Student: The target is an EexN family lipoprotein from Enterobacteriaceae.

Target sequence: MRNSKIVFLFSMVFLVAGCKEETKSVDWWTNHPKEAVDKYKECKKSGSDSENCKNVKRAGLIISDTYPPMNEIYKQEAKELDKKLGTIK

Starting antibody Fv sequence: VH: EVQLVQSGAEVKKPGESLKISCKGSGYLITLATIGWVRQMPGKGLEWMGMIFLLFSETYYSEKFKVQVTISADKSISTAYLQWSSLKASDTAMYYCAREKWFRIGVYAYWGQGTLVTVSS VL: DIVMTQTPLSLSVTPGQPASISCRSSQSVLNLLGKNMLHWYLQKPGQSPQLLIYEASNRASGVPDRFSGSGSGTDFTLKISRVEAEDVGVYYCMQGLNFVYTFGQGTKVEIK

Here is the predicted structure of the unmutated complex.
Amino acid sequence: MRNSKIVFLFSMVFLVAGCKEETKSVDWWTNHPKEAVDKYKECKKSGSDSENCKNVKRAGLIISDTYPPMNEIYKQEAKELDKKLGTIK
Amino acid sequence: EVQLVQSGAEVKKPGESLKISCKGSGYLITLATIGWVRQMPGKGLEWMGMIFLLFSETYYSEKFKVQVTISADKSISTAYLQWSSLKASDTAMYYCAREKWFRIGVYAYWGQGTLVTVSS
Amino acid sequence: DIVMTQTPLSLSVTPGQPASISCRSSQSVLNLLGKNMLHWYLQKPGQSPQLLIYEASNRASGVPDRFSGSGSGTDFTLKISRVEAEDVGVYYCMQGLNFVYTFGQGTKVEIK
């Protein structure tokens, strides 16, 4: 009973307040490139324009020079857009 | 391979509007960052601002952020520099420049320049 | 905005002699990835600028090895080991840190 109440209360509070994640800076994402890739993929899939999604996009530009997983994501997105626009075949 | 071709020279009067262009070509052009650089007659280079084409995100020098507007049309791989009301002090050569592949802040490719003359 | 200061502003050099240009930034241009975001350009008379050195010390493609760059943080140097007639023009340093960039004032190099 006590554990069920605690779990239920934390679940209700988490669902109501926990839908909003902590905002991390551009510098934070730049120093956490694996997390930045995962977050960027989440942001792209959801279409979110949250502050984290804005920050991770800018951090992605910084790290794409030296971090292959981000480099490949941005390269592929540019290729798909250039193909859609007819600037490449 | 990578080329930047700018619009032709302009002769304008104070108070007129103007929009000059920089058309890019090359593989993965939308990953490009296009910067704008002013050179007043007999003076040095001044960085004005830039646009990241993939995200349409703009950055400005503090000096220029209220004087010009930087924009792009990705469908034709073209960046723009725009004045709503020209002044005689806007007389200058204007260059566009593109970063080296995956080297943010490194201008490896330059347009031929657009001479803008603003006189009464 | 980061202020970039070049010295000297003008340099007259006998052909075959070395030249050295200093560039100082008002704050460090070292980025979070450990790269010095300091680049050198040459503008020859009547031409668009061209990249010489990027990230303090890397020569751009096609740039002769008589050009070298060094420095870190706030103090940078461009050296030309033996100046040739084709090297005349105005040399600029530029900082490329954090999406808002700044040129130095330029150093005019002439042959005497």

Every structure and outcome here is a computed prediction, with no measurement to confirm it.

Numbering runs sequentially along each chain, with binder residues marked HC (heavy) or LC (light) and all others belonging to the target. What does the first step, HC F102H with LC L33W, do?

Tutor: It underperforms the starting design in silico, so the start remains our reference, the best design so far. There, HC Phe102 rests against target Asn71 and Lys75, and LC Leu33 against Ile62 and Ile63. The variant cannot be placed reliably on the target, so its contacts offer no explanation.

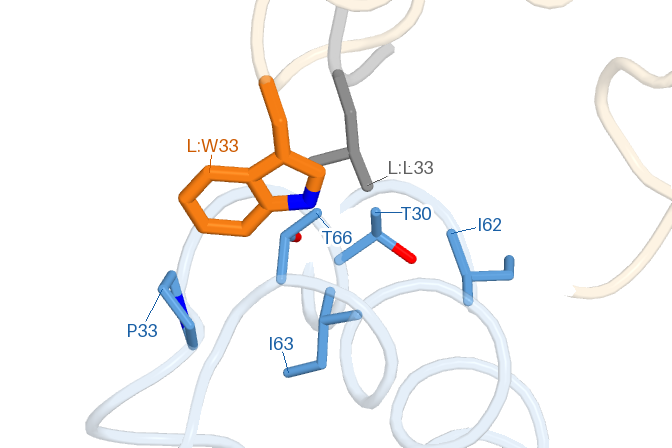
LC L33W near target Thr30, Ile62, Ile63 and Thr66, with the old side chain gray, the new one orange and target residues blue. These views use one predicted model apiece and draw its polar contacts as dashes; the text goes by what most predictions agree on, which may be fewer bonds.

Student: What about LC L32P?

Tutor: This edit is predicted to boost binding and becomes part of the reference. Proline touches Asp27 and Thr30, just as leucine does. Elsewhere, HC Leu54 gains Glu77, while HC Leu28 leaves Lys75 and HC Tyr59 stops packing against Arg58. Proline may helpfully stiffen CDR-L1, though the contacts do not establish that.

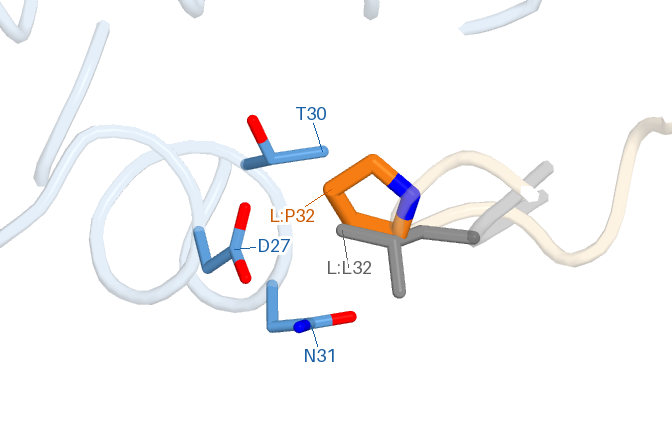
LC L32P beside target Asp27, Thr30 and Asn31.

Student: How does HC L28W/F102H compare?

Tutor: It underperforms the new reference in silico. In CDR-H1, tryptophan trades the leucine's contact with Lys79 for Thr87 and Ile88. In CDR-H3, histidine keeps Asp65 and hydrogen-bonds to Asn71, but lacks the phenylalanine's packing against Ser64 and Asn71. A polar bond may be poor compensation, although either edit could be responsible.

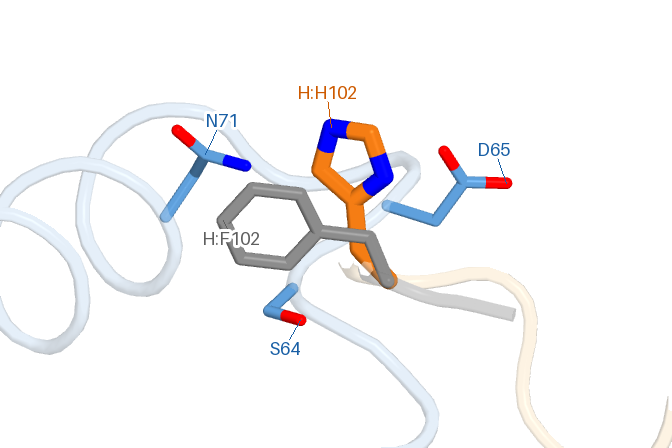
HC F102H with target Ser64, Asp65 and Asn71.

Student: And HC R103N/I104D?

Tutor: The pair is predicted to diminish binding. HC Arg103 forms a salt bridge with Asp65, whereas asparagine turns to the backbone of Leu61. HC Ile104 lies against Leu61, whereas aspartate only grazes Asp65. Removing a positive charge and adding a negative one probably suits this acidic spot poorly.

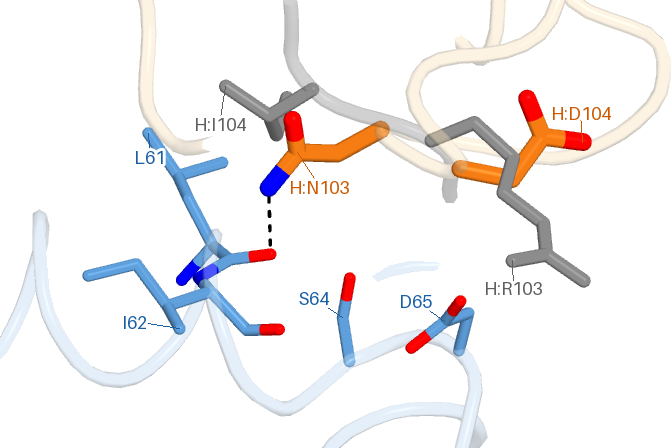
HC R103N/I104D among target Leu61, Ile62, Ser64 and Asp65.

Student: What happens with HC I104W and LC P32H?

Tutor: In silico, this step underperforms. Tryptophan retains the isoleucine's contact with Leu61, while histidine keeps Thr30 but exchanges the proline's Asp27 for Ile62 and Ile63. The salt bridge from HC Arg103 to Asp65 disappears, and LC Leu33 shifts from Thr30 and Ile62 to Thr66. The larger rings may displace their neighbours.

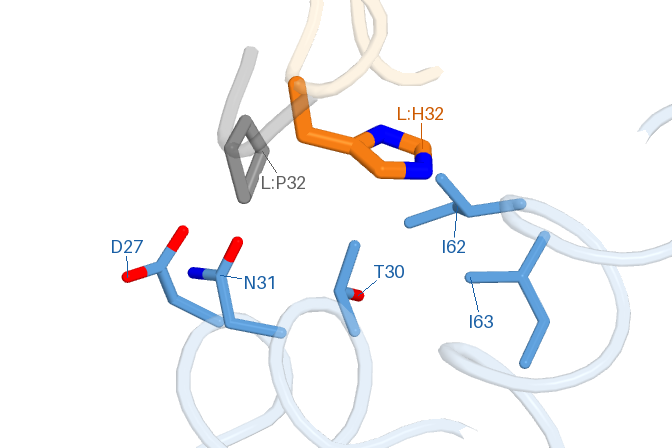
LC P32H near target Asp27, Thr30, Ile62 and Ile63.

Student: How does HC T30S/W101L fare?

Tutor: It outperforms the reference in silico, and both edits carry forward. HC Thr30 hydrogen-bonds to Asp82 and the backbone of Ala78. Serine simply rests against Ala78, keeps the Asp82 bond and also bonds to that aspartate through its own backbone. HC Leu101 scarcely reaches Lys75, which the tryptophan leans on. The smaller serine may let CDR-H1 settle against the target helix.

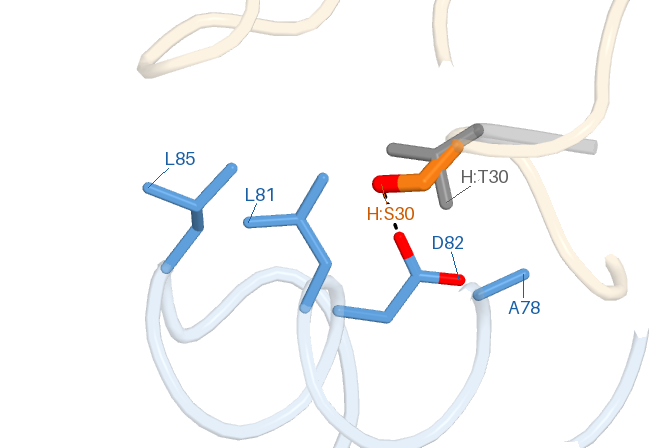
HC T30S beside target Ala78, Leu81, Asp82 and Leu85.

Student: What comes of HC L31V with LC N31R?

Tutor: They are predicted to diminish binding sharply. HC Leu31 spans Tyr74, Lys75 and Ala78, but valine reaches only Ala78, and the backbone bond from HC Ser30 to Asp82 goes too. LC Arg31 meets Ile62 more fully than asparagine does. Lost reach along the helix is a plausible cause, but the arginine may contribute.

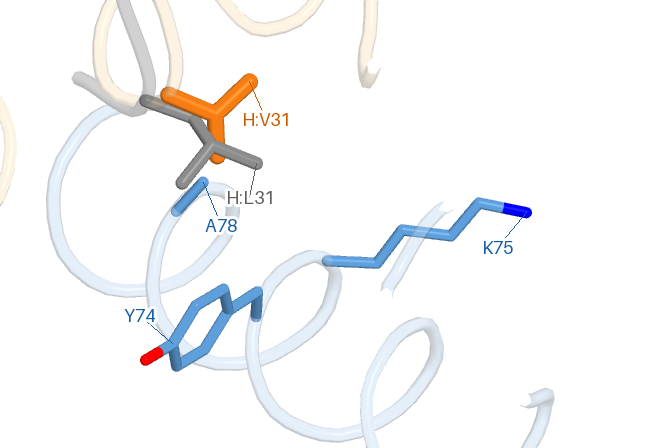
HC L31V with target Tyr74, Lys75 and Ala78.

Student: And HC S30T/E57D?

Tutor: That combination underperforms in silico. Threonine still bonds to Asp82, but without the serine's backbone bond. Shortening HC Glu57 to aspartate moves its salt bridge from Arg58 to Lys57. Both edits are conservative, yet each alters a polar contact, so their effects cannot be separated.

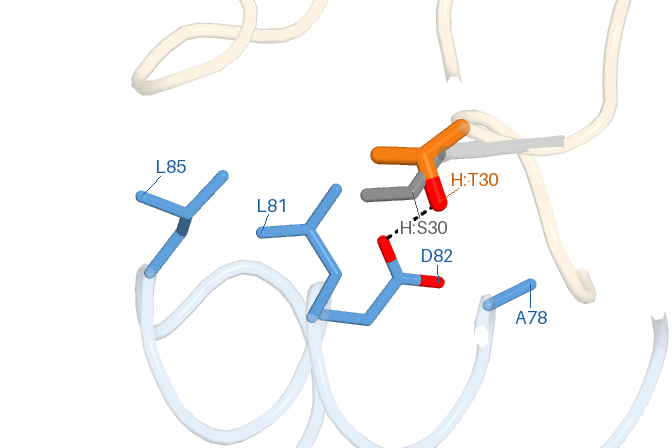
HC S30T near target Ala78, Leu81 and Asp82.

Student: What do HC F55E and LC P32Q do?

Tutor: They underperform by a wide margin in silico. HC Phe55 sits against Tyr40, Lys57 and Tyr74. Glutamate gains a hydrogen bond to Tyr40 and salt bridges with Lys44 and Lys57, but loses Tyr74 and approaches the similarly charged Glu77. LC Gln32 only brushes the proline's partners, Asp27 and Thr30. The new charge pairs apparently cannot offset the repulsion and lost packing.

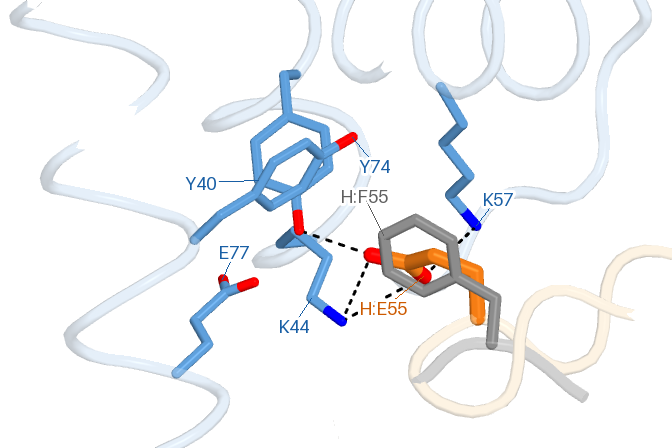
HC F55E among target Tyr40, Lys44, Lys57, Tyr74 and Glu77.

Student: What about HC L31K alone?

Tutor: It is predicted to diminish binding greatly. Leucine covers Tyr74, Lys75 and Ala78, while the lysine variant has no dependable bound arrangement to inspect. This single edit shows that the position matters, presumably because a positive charge fits badly on a largely nonpolar patch beside Lys75.

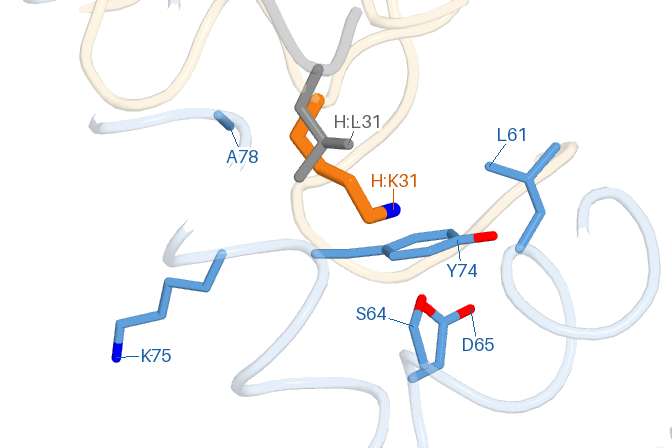
HC L31K with target residues including Tyr74, Lys75 and Ala78.

Student: How does HC F102R/R103F turn out?

Tutor: The swap heavily underperforms in silico. In the reference, HC Phe102 nestles among Ser64, Asp65, Asn71, Tyr74 and Lys75, while HC Arg103 pairs with Asp65. With their order reversed, the modelled complex is too uncertain to assign contacts. The ring and the charge probably each need their own location.

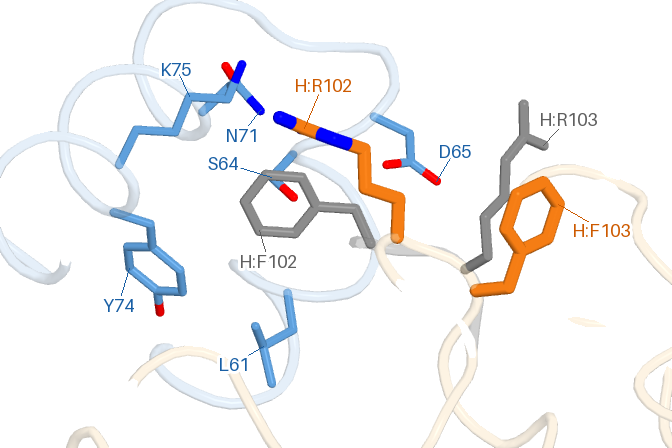
HC F102R/R103F near target Ser64, Asp65, Asn71, Tyr74 and Lys75.

Student: And HC F52N/R103K?

Tutor: This step is predicted to boost binding, and both edits join the reference. Lysine preserves the arginine's packing and salt bridge with Asp65. HC Asn52 largely gives up the phenylalanine's contact with Leu61, which HC Phe55 now takes on. The gain could reflect more room in CDR-H2 or a better fit for lysine; the contacts do not settle which.

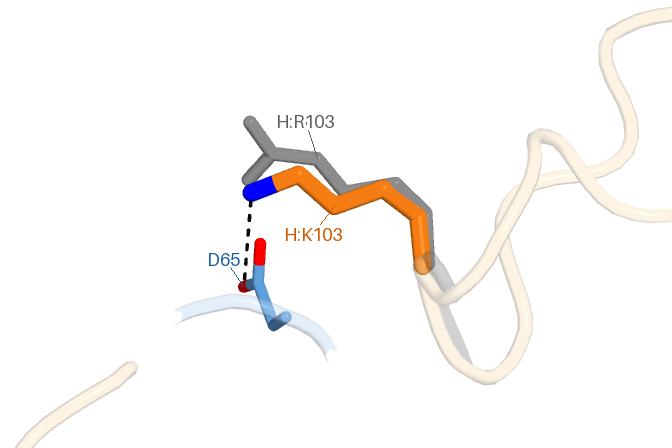
HC R103K beside target Asp65.

Student: What does HC L28W do by itself?

Tutor: Predicted binding is essentially unchanged, so the reference keeps leucine. Either side chain lies against Lys75 and Lys79, and the extra bulk brings no evident advantage. This hints that histidine is the costly part of HC L28W/F102H, although the surrounding sequence differs between the steps.

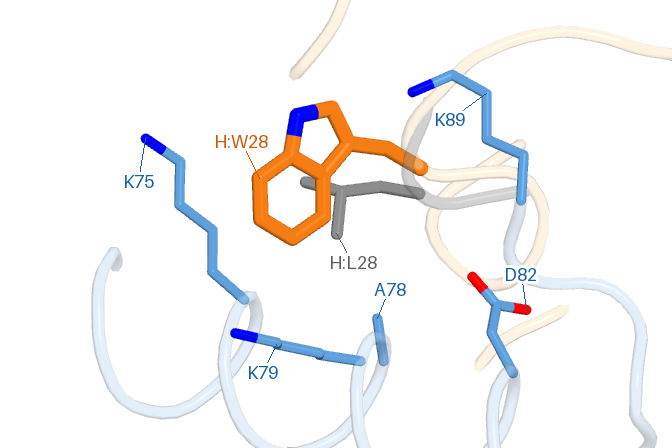
HC L28W near target Lys75, Ala78, Lys79 and Asp82.

Student: And HC F55N by itself?

Tutor: It underperforms severely in silico. Phenylalanine touches Tyr40, Lys57, Leu61 and Tyr74, whereas asparagine makes no lasting contact. HC Tyr59 also loses its hydrogen bond to Arg58. Together with the glutamate variant, this suggests that the site favors a large nonpolar ring over a polar side chain.

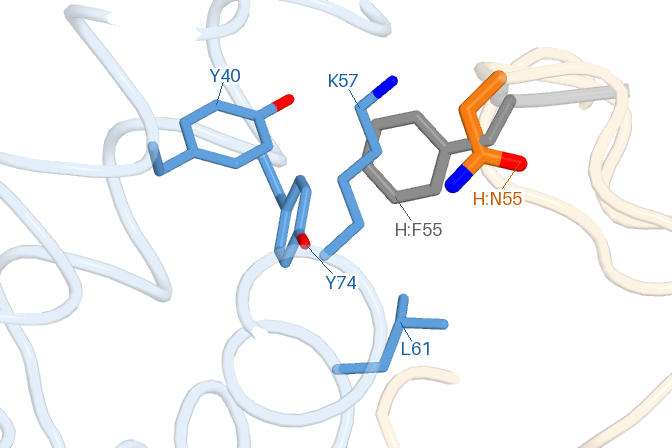
HC F55N among target Tyr40, Lys57, Leu61 and Tyr74.

Student: What is the result of HC S30T/T33D?

Tutor: These edits are predicted to diminish binding. HC Thr33 has no stable partner, and aspartate there gains a salt bridge with Arg58, but HC Glu57 loses its own. With threonine replacing HC Ser30, the backbone bonds from HC positions 29 and 30 to Asp82 also vanish. The variant seems to exchange salt bridges while loosening CDR-H1.

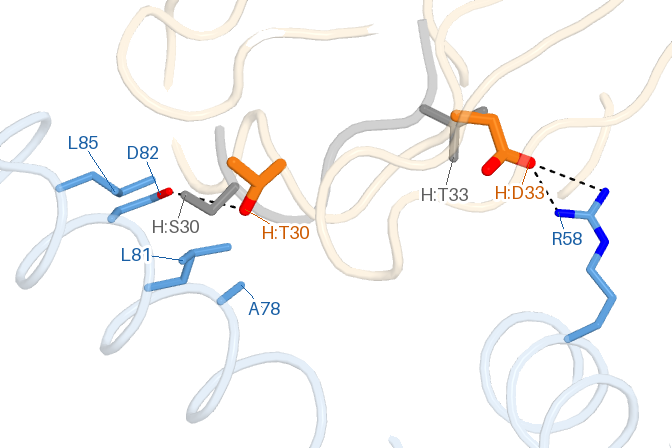
HC S30T/T33D with target Arg58, Ala78, Leu81 and Asp82.

Student: How about HC F102Q with LC F99W?

Tutor: The variant underperforms the reference in silico. Glutamine retains only Asp65 from the broad patch beneath HC Phe102. LC Trp99 touches Arg58, Leu61 and Ile62, as phenylalanine does. Lost CDR-H3 packing is the likelier explanation, though neither edit is tested alone.

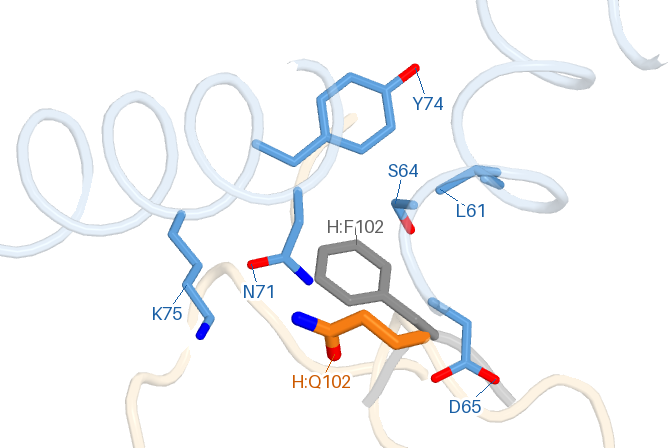
HC F102Q beside target Ser64, Asp65, Asn71, Tyr74 and Lys75.

Student: What follows from HC S30T with LC L33Q?

Tutor: They are predicted to diminish binding substantially. Glutamine replaces the leucine's packing against Thr30 and Ile62 with a hydrogen bond to Thr66. HC Thr30 bonds to the Ala78 backbone, but the CDR-H1 backbone again lets go of Asp82, and HC Phe102 loses Asp65 and Tyr74. The drop exceeds those of the other HC S30T steps, suggesting an added cost from losing LC Leu33.

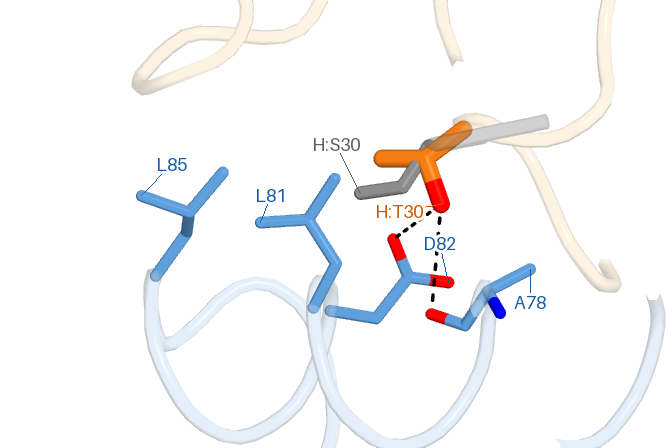
HC S30T alongside target Ala78, Leu81, Asp82 and Leu85.

Student: And HC S30H/F102M?

Tutor: In silico, the pair underperforms. Histidine bonds to Asp82 and extends to Leu85, but the backbone bonds from HC positions 29 and 30 are absent. Methionine keeps the phenylalanine's partners except Tyr74, and HC Ile104 loses Leu61. Either bulk in CDR-H1 or the missing aromatic ring could account for this.

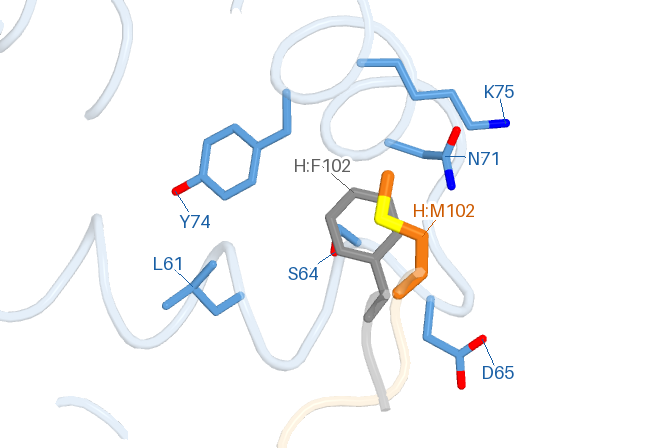
HC F102M among target Ser64, Asp65, Asn71, Tyr74 and Lys75.

Student: Which design is best overall?

Tutor: The reference carrying HC T30S/F52N/W101L/R103K and LC L32P. It far outperforms the start in silico, and its interface is predicted with confidence.

Final sequence: VH: EVQLVQSGAEVKKPGESLKISCKGSGYLISLATIGWVRQMPGKGLEWMGMINLLFSETYYSEKFKVQVTISADKSISTAYLQWSSLKASDTAMYYCAREKLFKIGVYAYWGQGTLVTVSS VL: DIVMTQTPLSLSVTPGQPASISCRSSQSVLNPLGKNMLHWYLQKPGQSPQLLIYEASNRASGVPDRFSGSGSGTDFTLKISRVEAEDVGVYYCMQGLNFVYTFGQGTKVEIK

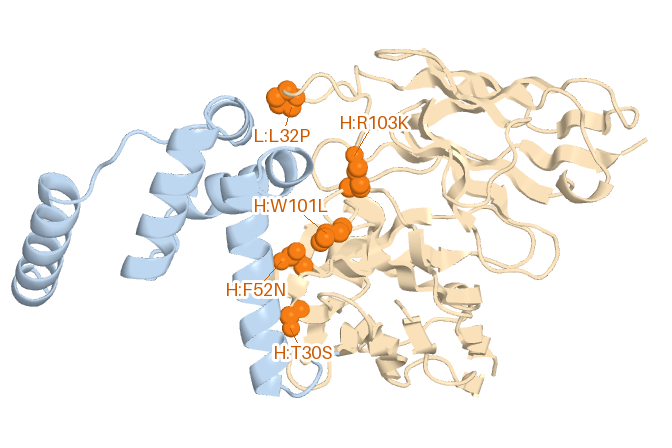
The whole final complex, with the target pale blue, the binder pale orange and side chains that differ from the start as orange spheres.

Student: So what does this target want from a binder?

Tutor: The predictions favor nonpolar side chains around target Tyr74: leucine at HC 31 and phenylalanine at HC 55 and HC 102. Single edits support the first two, while the case for HC Phe102 rests on paired edits. They also favor keeping HC Ile104, LC Leu33 and LC Phe99 over the Leu61 and Ile62 patch, with proline at LC 32 beside Asp27 and Thr30.

Among polar contacts, they favor a small serine at HC 30, which appears to let the loop backbone bond to Asp82, and a positive residue at HC 103 facing Asp65. HC Glu57 and HC Tyr59 engage Arg58. HC 28 accepts leucine or tryptophan, and the best design does without aromatic rings at HC 52 and HC 101.

The predictions disfavor shortening or charging HC 31, enlarging HC 30, putting an acid in CDR-H3 beside Asp65, and replacing the main packing residues with polar ones, even when that adds a hydrogen bond or salt bridge.